Side-chain swaps in a nanobody against a BrnT family toxin

The target was an archaeal BrnT family toxin, with this sequence: MPDWKNIKLLYGDNTLDHIARHRVSLSEVHNVFDGFFIPYRINVNGALRYFVLGESYGRVLVVILEPSGTNEMLLITAFDAPDSKKKLYRGKLKSE

The starting nanobody, numbered sequentially along its chain, was: EVQLVESGGGLVQAGGSLRLSCVASGIIISKHRLAWYRQPPGNERDWVATIGKRLTMYADSVKGRFTVSRDNAKNTLYLQMNSLEPEDTATYYCWDEKNKIWGQGTLVTVSS

Modelled complex:
Amino acid sequence: MPDWKNIKLLYGDNTLDHIARHRVSLSEVHNVFDGFFIPYRINVNGALRYFVLGESYGRVLVVILEPSGTNEMLLITAFDAPDSKKKLYRGKLKSE
Amino acid sequence: EVQLVESGGGLVQAGGSLRLSCVASGIIISKHRLAWYRQPPGNERDWVATIGKRLTMYADSVKGRFTVSRDNAKNTLYLQMNSLEPEDTATYYCWDEKNKIWGQGTLVTVSS
């Protein structure tokens, strides 16, 4: 289990272009981790990834991470959460 | 008044290490997103690293060599720079994203 209190984030040039196509900035990715967020473990084609729900000033986002070292994460992508995940996040936030 | 004061710059040989400090006043650094930038002579300021509450990000040019950290008790942001190269020569600035305040800068010169 990662130490979610102290994450080193890595990314390639293509990742910045990819999240920009979703109209997501690195600042918004920071906002997700500065606030209340919910990480889920997922498996994608045999690789461990994390599906992270959080928000940037009311904009509910999904951030996809792949572990790459001790408390190091590779940023794979980030995008607006689908409606069902927005509801899940907001329900969890209320009980927080 | 919010102030950021950088220190720790100097002359260092290529391959060497240096630790920069940024002492903050007027803010609690654990509640702010802070960044390091650098300005090579005659060039624009380039982003180096950002530290938020839980997340730290680095420019590709410094990843694996530079580490940003903070000491909340001293209200101080650090930049540990290892394996320095002449291309790292620049004035280094800390930046508070919330208040949009720069420090005065500290000069790092890396010689061969």

All structures and binding outcomes described here were predicted by computer, not measured.

The first round made the swap p.Arg54Leu in the binder's CDR2 loop. Arg54 lay against target Lys5 and Phe37, hydrogen-bonded to the backbone of Phe33 and Gly35, and paired its own backbone with Ile7. The variant was predicted to bind less tightly than the starting design, which remained the current lead. No reliable pose emerged, but leucine cannot make arginine's side-chain hydrogen bonds and may have fitted too poorly to compensate.

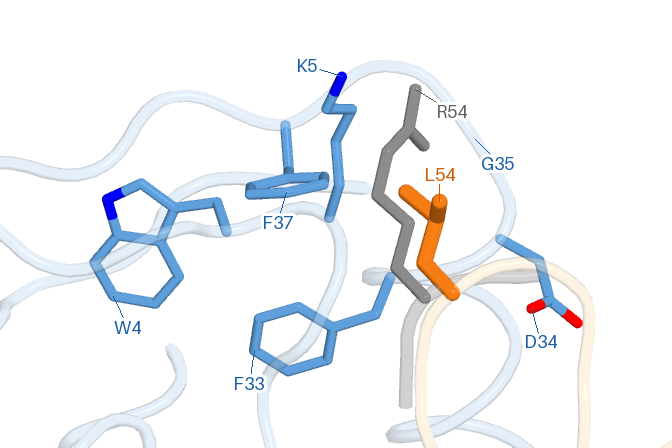
The p.Arg54Leu swap near target Lys5, Phe33, Gly35 and Phe37, with the old side chain gray, the new one orange and target residues blue. Each close-up shows one of several predicted models, with close polar atoms joined by dashes; only those that persist from model to model count as bonds in the text.

Next came p.Tyr58Phe, at a CDR2 residue resting on target Lys8. Bearing this swap, the binder had about the same predicted strength, and the lead stayed. Phe58 made a backbone hydrogen bond to target Tyr11, and the tyrosine hydroxyl appeared dispensable.

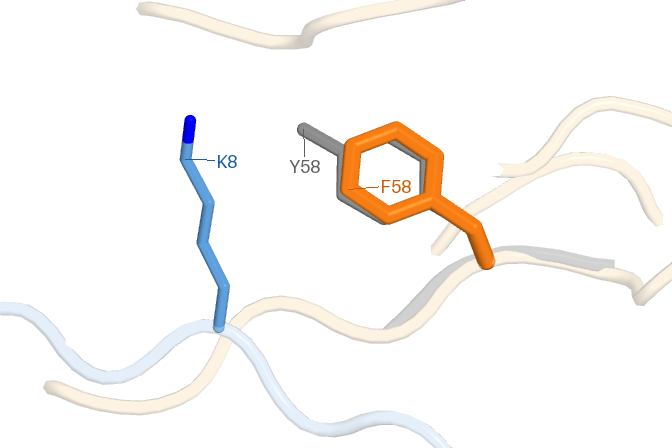
The p.Tyr58Phe swap beside target Lys8.

The swap p.Thr56Ser altered a CDR2 residue whose backbone paired with target Ile7 and Leu9, as neighboring strands do in a sheet. Predicted binding held, leaving the lead unchanged. Serine kept the pairing and added a hydrogen bond to the Ile7 backbone, so threonine's methyl group probably contributed little.

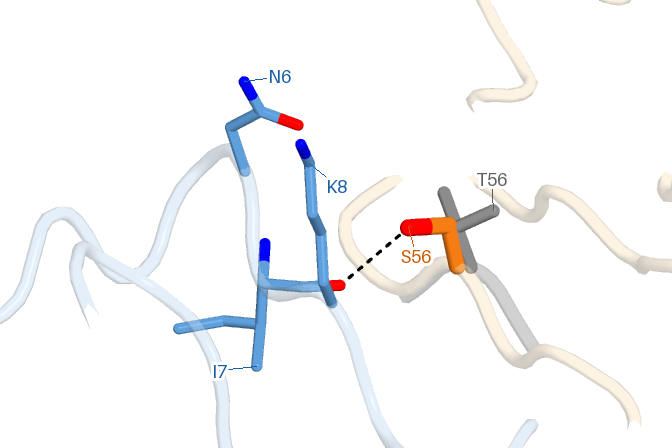
The p.Thr56Ser swap beside target Asn6, Ile7 and Lys8.

In CDR2, p.Thr50Leu replaced a residue that leaned on His30 in a target helix. This variant was expected to bind less tightly than the current lead and was dropped. Its placement was uncertain; the larger leucine may have crowded the histidine.

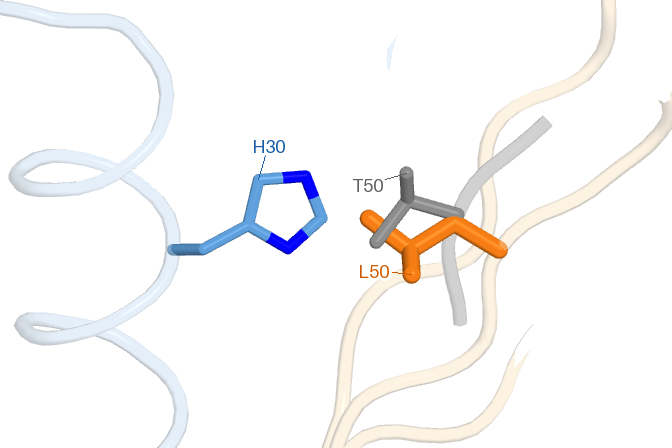
The p.Thr50Leu swap next to target His30.

The following round tried p.Arg33Leu in CDR1. Binder Arg33 hydrogen-bonded to target Ser27 and Asn31, lay against His30 and formed a salt bridge with Asp34. With leucine there, the binder was predicted to attach less strongly, and arginine stayed. No dependable pose was found, but a hydrocarbon side chain could have supplied none of those polar bonds.

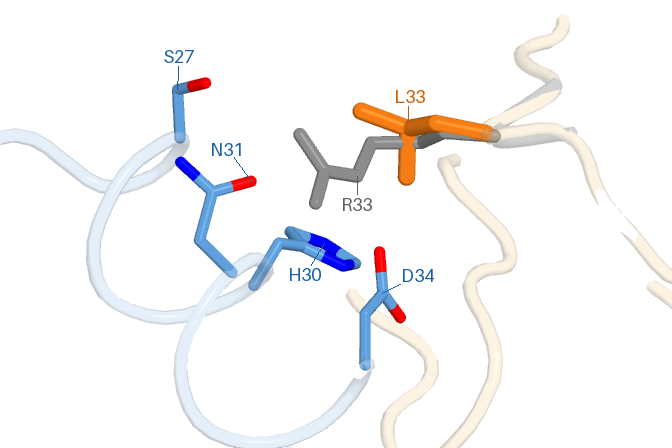
The p.Arg33Leu variant laid onto the earlier design's pose, near target Ser27, His30, Asn31 and Asp34.

The swap p.Arg33Lys changed the same arginine, with its links to target Ser27, His30, Asn31 and Asp34. Modelled binding worsened, and the lead stood. This pose was also uncertain. Positive charge alone seemed insufficient, perhaps because lysine's single amino group cannot span several partners as arginine's flat tip can.

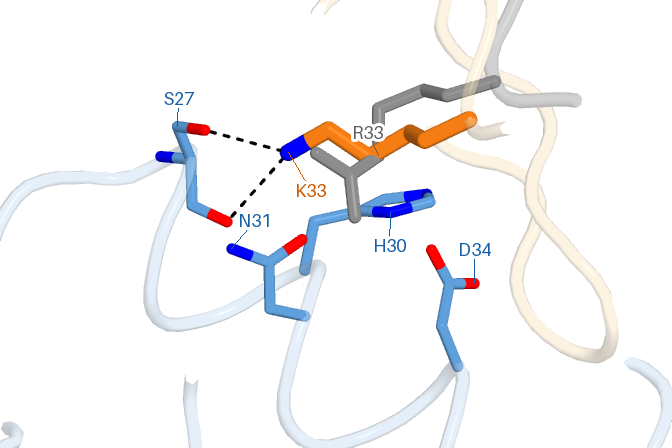
The p.Arg33Lys swap among target Ser27, His30, Asn31 and Asp34.

With p.Thr56Leu, the change again fell on the residue paired with target Ile7 and Leu9. The variant was predicted to bind less tightly than the current lead and was set aside. It had no convincing pose, so the idea that extra bulk disturbed the strand pairing remained a guess.

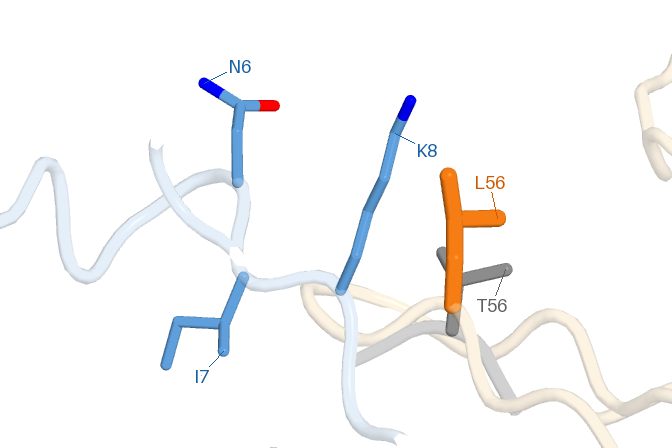
The p.Thr56Leu swap alongside target Asn6, Ile7 and Lys8.

Then came p.Met57Thr, at a CDR2 residue nestled against target Leu9, Leu26, Val29 and His30. Bearing this swap, the binder was predicted to bind far more strongly, and it became the current lead. Thr57 gave up Val29 but kept the other neighbors and hydrogen-bonded to His30. Elsewhere, binder Arg54 reached target Trp4, while framework Trp47 left target Tyr11. Threonine probably suited this partly oily, partly polar spot by offering both a methyl and a hydroxyl on a short side chain.

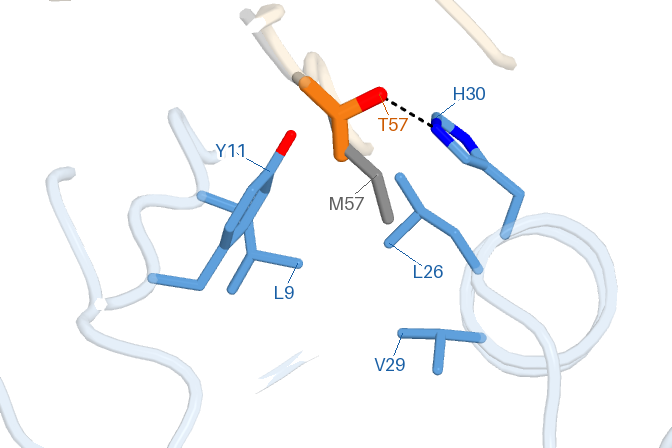
The p.Met57Thr swap among target Leu9, Tyr11, Leu26, Val29 and His30.

The swap p.Leu55Asp replaced a CDR2 leucine surrounded by target Ile7, Leu9, Val29, His30 and Phe33. Predicted binding worsened sharply, and leucine was retained. No trustworthy pose resulted. Burying a charge among mostly hydrophobic residues is costly, which likely explained the loss.

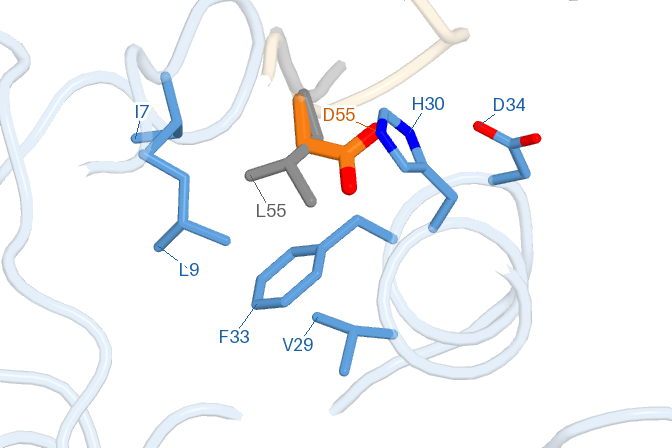
The p.Leu55Asp variant laid onto the earlier design's pose, near target Ile7, Leu9, Val29, His30 and Phe33.

One round combined p.Lys53Arg and p.Thr56Tyr in CDR2. Lys53 touched target Asp34 and hydrogen-bonded to it through its backbone, while Thr56 paired with target Ile7 and Leu9. The double variant was expected to bind less tightly than the current lead and was discarded. Both positions kept their contacts; Arg53 added a bond to the Asp34 backbone, and Tyr56 lay along target Asn6, Ile7 and Lys8. These contacts did not explain the decline, and neither swap could be blamed alone.

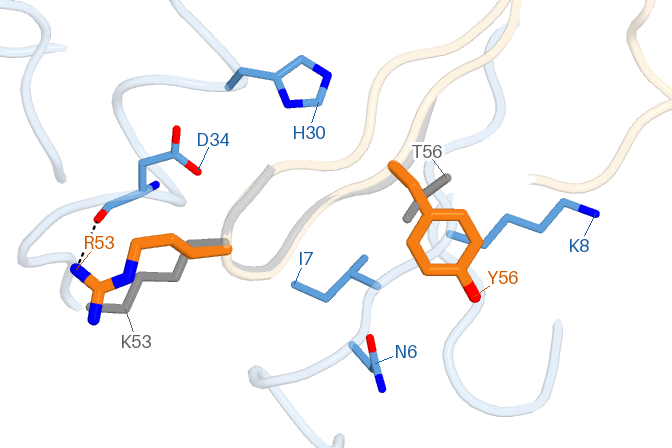
The p.Lys53Arg and p.Thr56Tyr swaps near target Asn6, Ile7, Lys8 and Asp34.

The next swap was p.Arg54Ile. In the current lead, Arg54 touched target Trp4, Lys5, Phe33 and Phe37 and hydrogen-bonded to the backbone of Ile7, Phe33 and Gly35. With isoleucine, the binder was predicted to bind more strongly and took over as lead. Ile54 kept the backbone pairing and settled against target Trp4, Ile7, Phe33 and Phe37, a hydrophobic cluster. Since leucine had fared worse, oiliness alone was an incomplete explanation. Isoleucine's strand-friendly branching near the backbone may have mattered, though leucine had been tried before Thr57 was present.

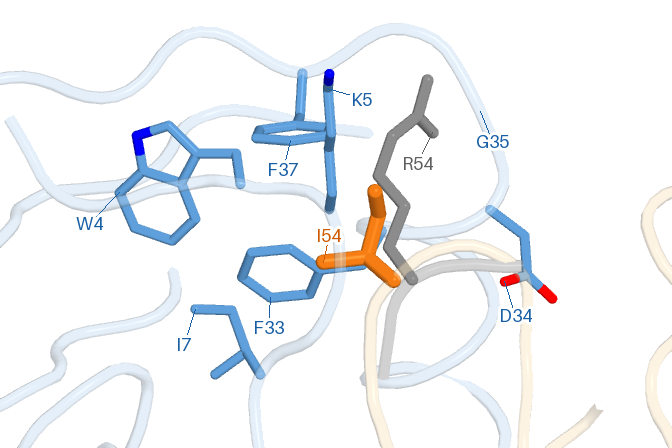
The p.Arg54Ile swap among target Trp4, Ile7, Phe33 and Phe37.

Another round joined p.Thr56Ser with p.Tyr58Asp. Thr56 paired with target Ile7 and Leu9, while Tyr58 rested on Lys8 and made a backbone bond to Tyr11. Computed binding improved, and both swaps entered the lead. The backbone bonds survived, and Asp58 formed a salt bridge with target Lys8. Binder Arg33 also gained a bond to the target Ser27 backbone, while Leu55 lost touch with Val29. The charge pairing was a plausible cause, given serine's earlier neutrality, but aspartate was never tested alone.

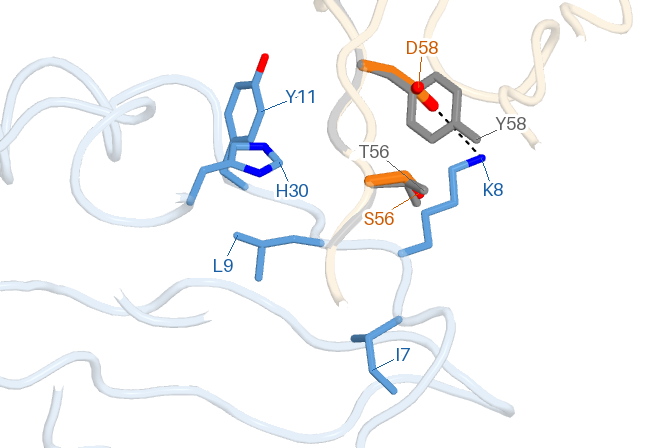
The p.Thr56Ser and p.Tyr58Asp swaps near target Ile7, Lys8, Leu9 and Tyr11.

The swap p.Arg33His revisited the CDR1 arginine bonded to target Ser27, His30, Asn31 and Asp34. The variant was predicted to bind about as tightly as the current lead, which kept its place. His33 lacked the salt bridge and the Asn31 bond, but hydrogen-bonded to Ser27 and Asp34 and lay against His30. Binder Glu97 also bonded to Ser27. Histidine may have managed what leucine and lysine had not in the starting design because, like arginine, it is flat and can bond in several directions.

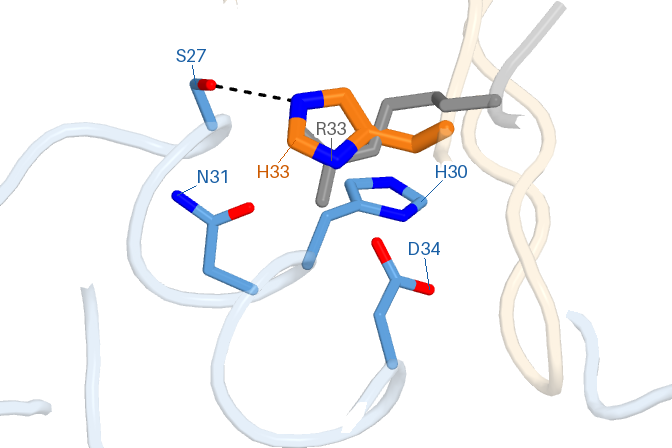
The p.Arg33His swap among target Ser27, His30, Asn31 and Asp34.

Next, p.Ile54Thr replaced the isoleucine seated against target Trp4, Ile7, Phe33 and Phe37. Bearing it, the binder was expected to bind less strongly, so isoleucine stayed. Thr54 touched target Trp4 and Lys5 and bonded to the backbone of Ile7 and Phe33, but lost much of the hydrophobic packing. Threonine branches like isoleucine, suggesting that nonpolar bulk mattered as well as shape.

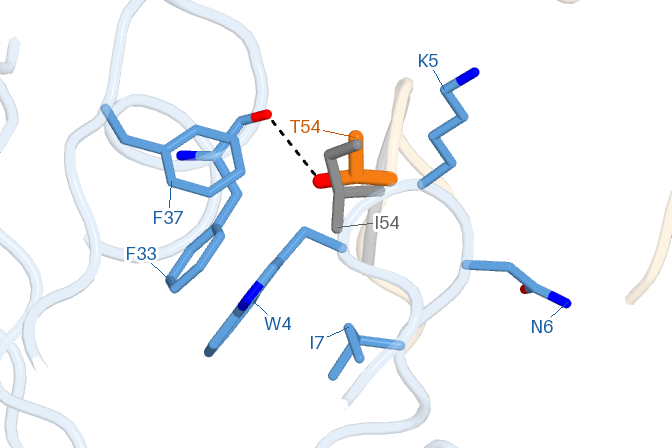
The p.Ile54Thr swap near target Trp4, Lys5, Ile7, Phe33 and Phe37.

The swaps p.Gly52Ser and p.Thr57Ile came together in CDR2. Gly52 only grazed target His30 and Asp34, whereas Thr57 contacted Leu9 and Leu26 and hydrogen-bonded to His30. Predicted binding worsened, and neither was kept. Ser52 bonded to target His30 and Asp34; Ile57 added contact with Tyr11 but lost the His30 hydrogen bond. Binder Ile54 also lost its packing on target Ile7 and a backbone bond to Asn6. Either swap could have unsettled the loop.

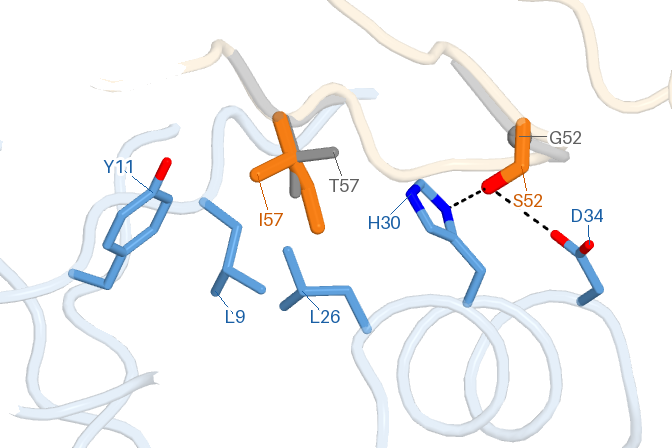
The p.Gly52Ser and p.Thr57Ile swaps near target Leu9, Tyr11, Leu26, His30 and Asp34.

The swap p.Ser56Gly removed the side chain from the residue paired with target Ile7 and Leu9. This variant was predicted to bind less tightly than the current lead and was not adopted. The pairing persisted and binder Ile54 gained contact with target Lys5, so the contacts offered no explanation. Glycine's flexibility may have made the strand harder to hold in shape.

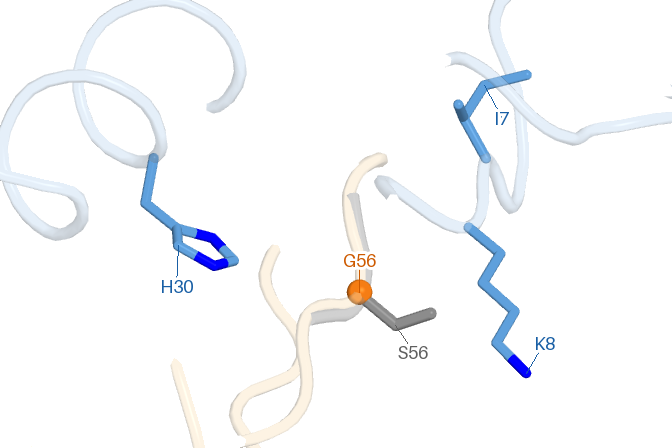
The p.Ser56Gly swap near target Ile7, Lys8 and His30.

The best design overall carried p.Arg54Ile, p.Thr56Ser, p.Met57Thr and p.Tyr58Asp. It had a confidently modelled interface and was predicted to bind far better than the starting nanobody. Its sequence was: EVQLVESGGGLVQAGGSLRLSCVASGIIISKHRLAWYRQPPGNERDWVATIGKILSTDADSVKGRFTVSRDNAKNTLYLQMNSLEPEDTATYYCWDEKNKIWGQGTLVTVSS

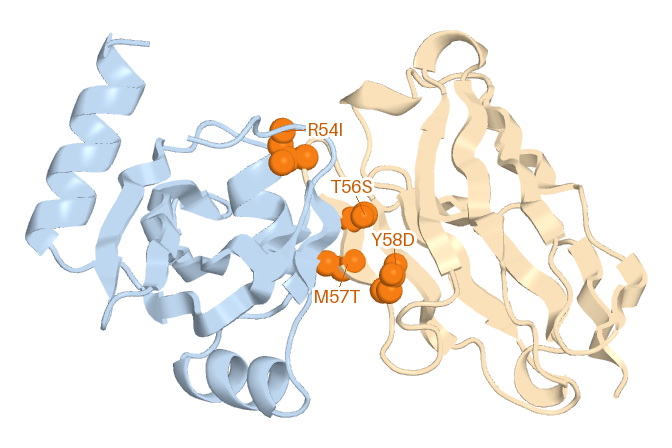
The whole final complex, with the target pale blue, the binder pale orange and side chains that differ from the start shown as orange spheres.

Against this target, the predictions favored a CDR2 that paired its backbone with the strand from Ile7 to Leu9 while reaching the helix around His30. On the binder, they favored isoleucine at 54 against the aromatic cluster, hydrophobic leucine at 55, small serine or threonine at 56, and threonine at 57 to bond with target His30. Aspartate at 58, opposite target Lys8, was favored in company with Ser56. Position 33 in CDR1 suited arginine or histidine, able to bond to both target Ser27 and Asp34. The choices to avoid were leucine or lysine at 33, leucine's extra bulk at 50, leucine or threonine at 54, aspartate's charge at 55, and leucine or glycine at 56.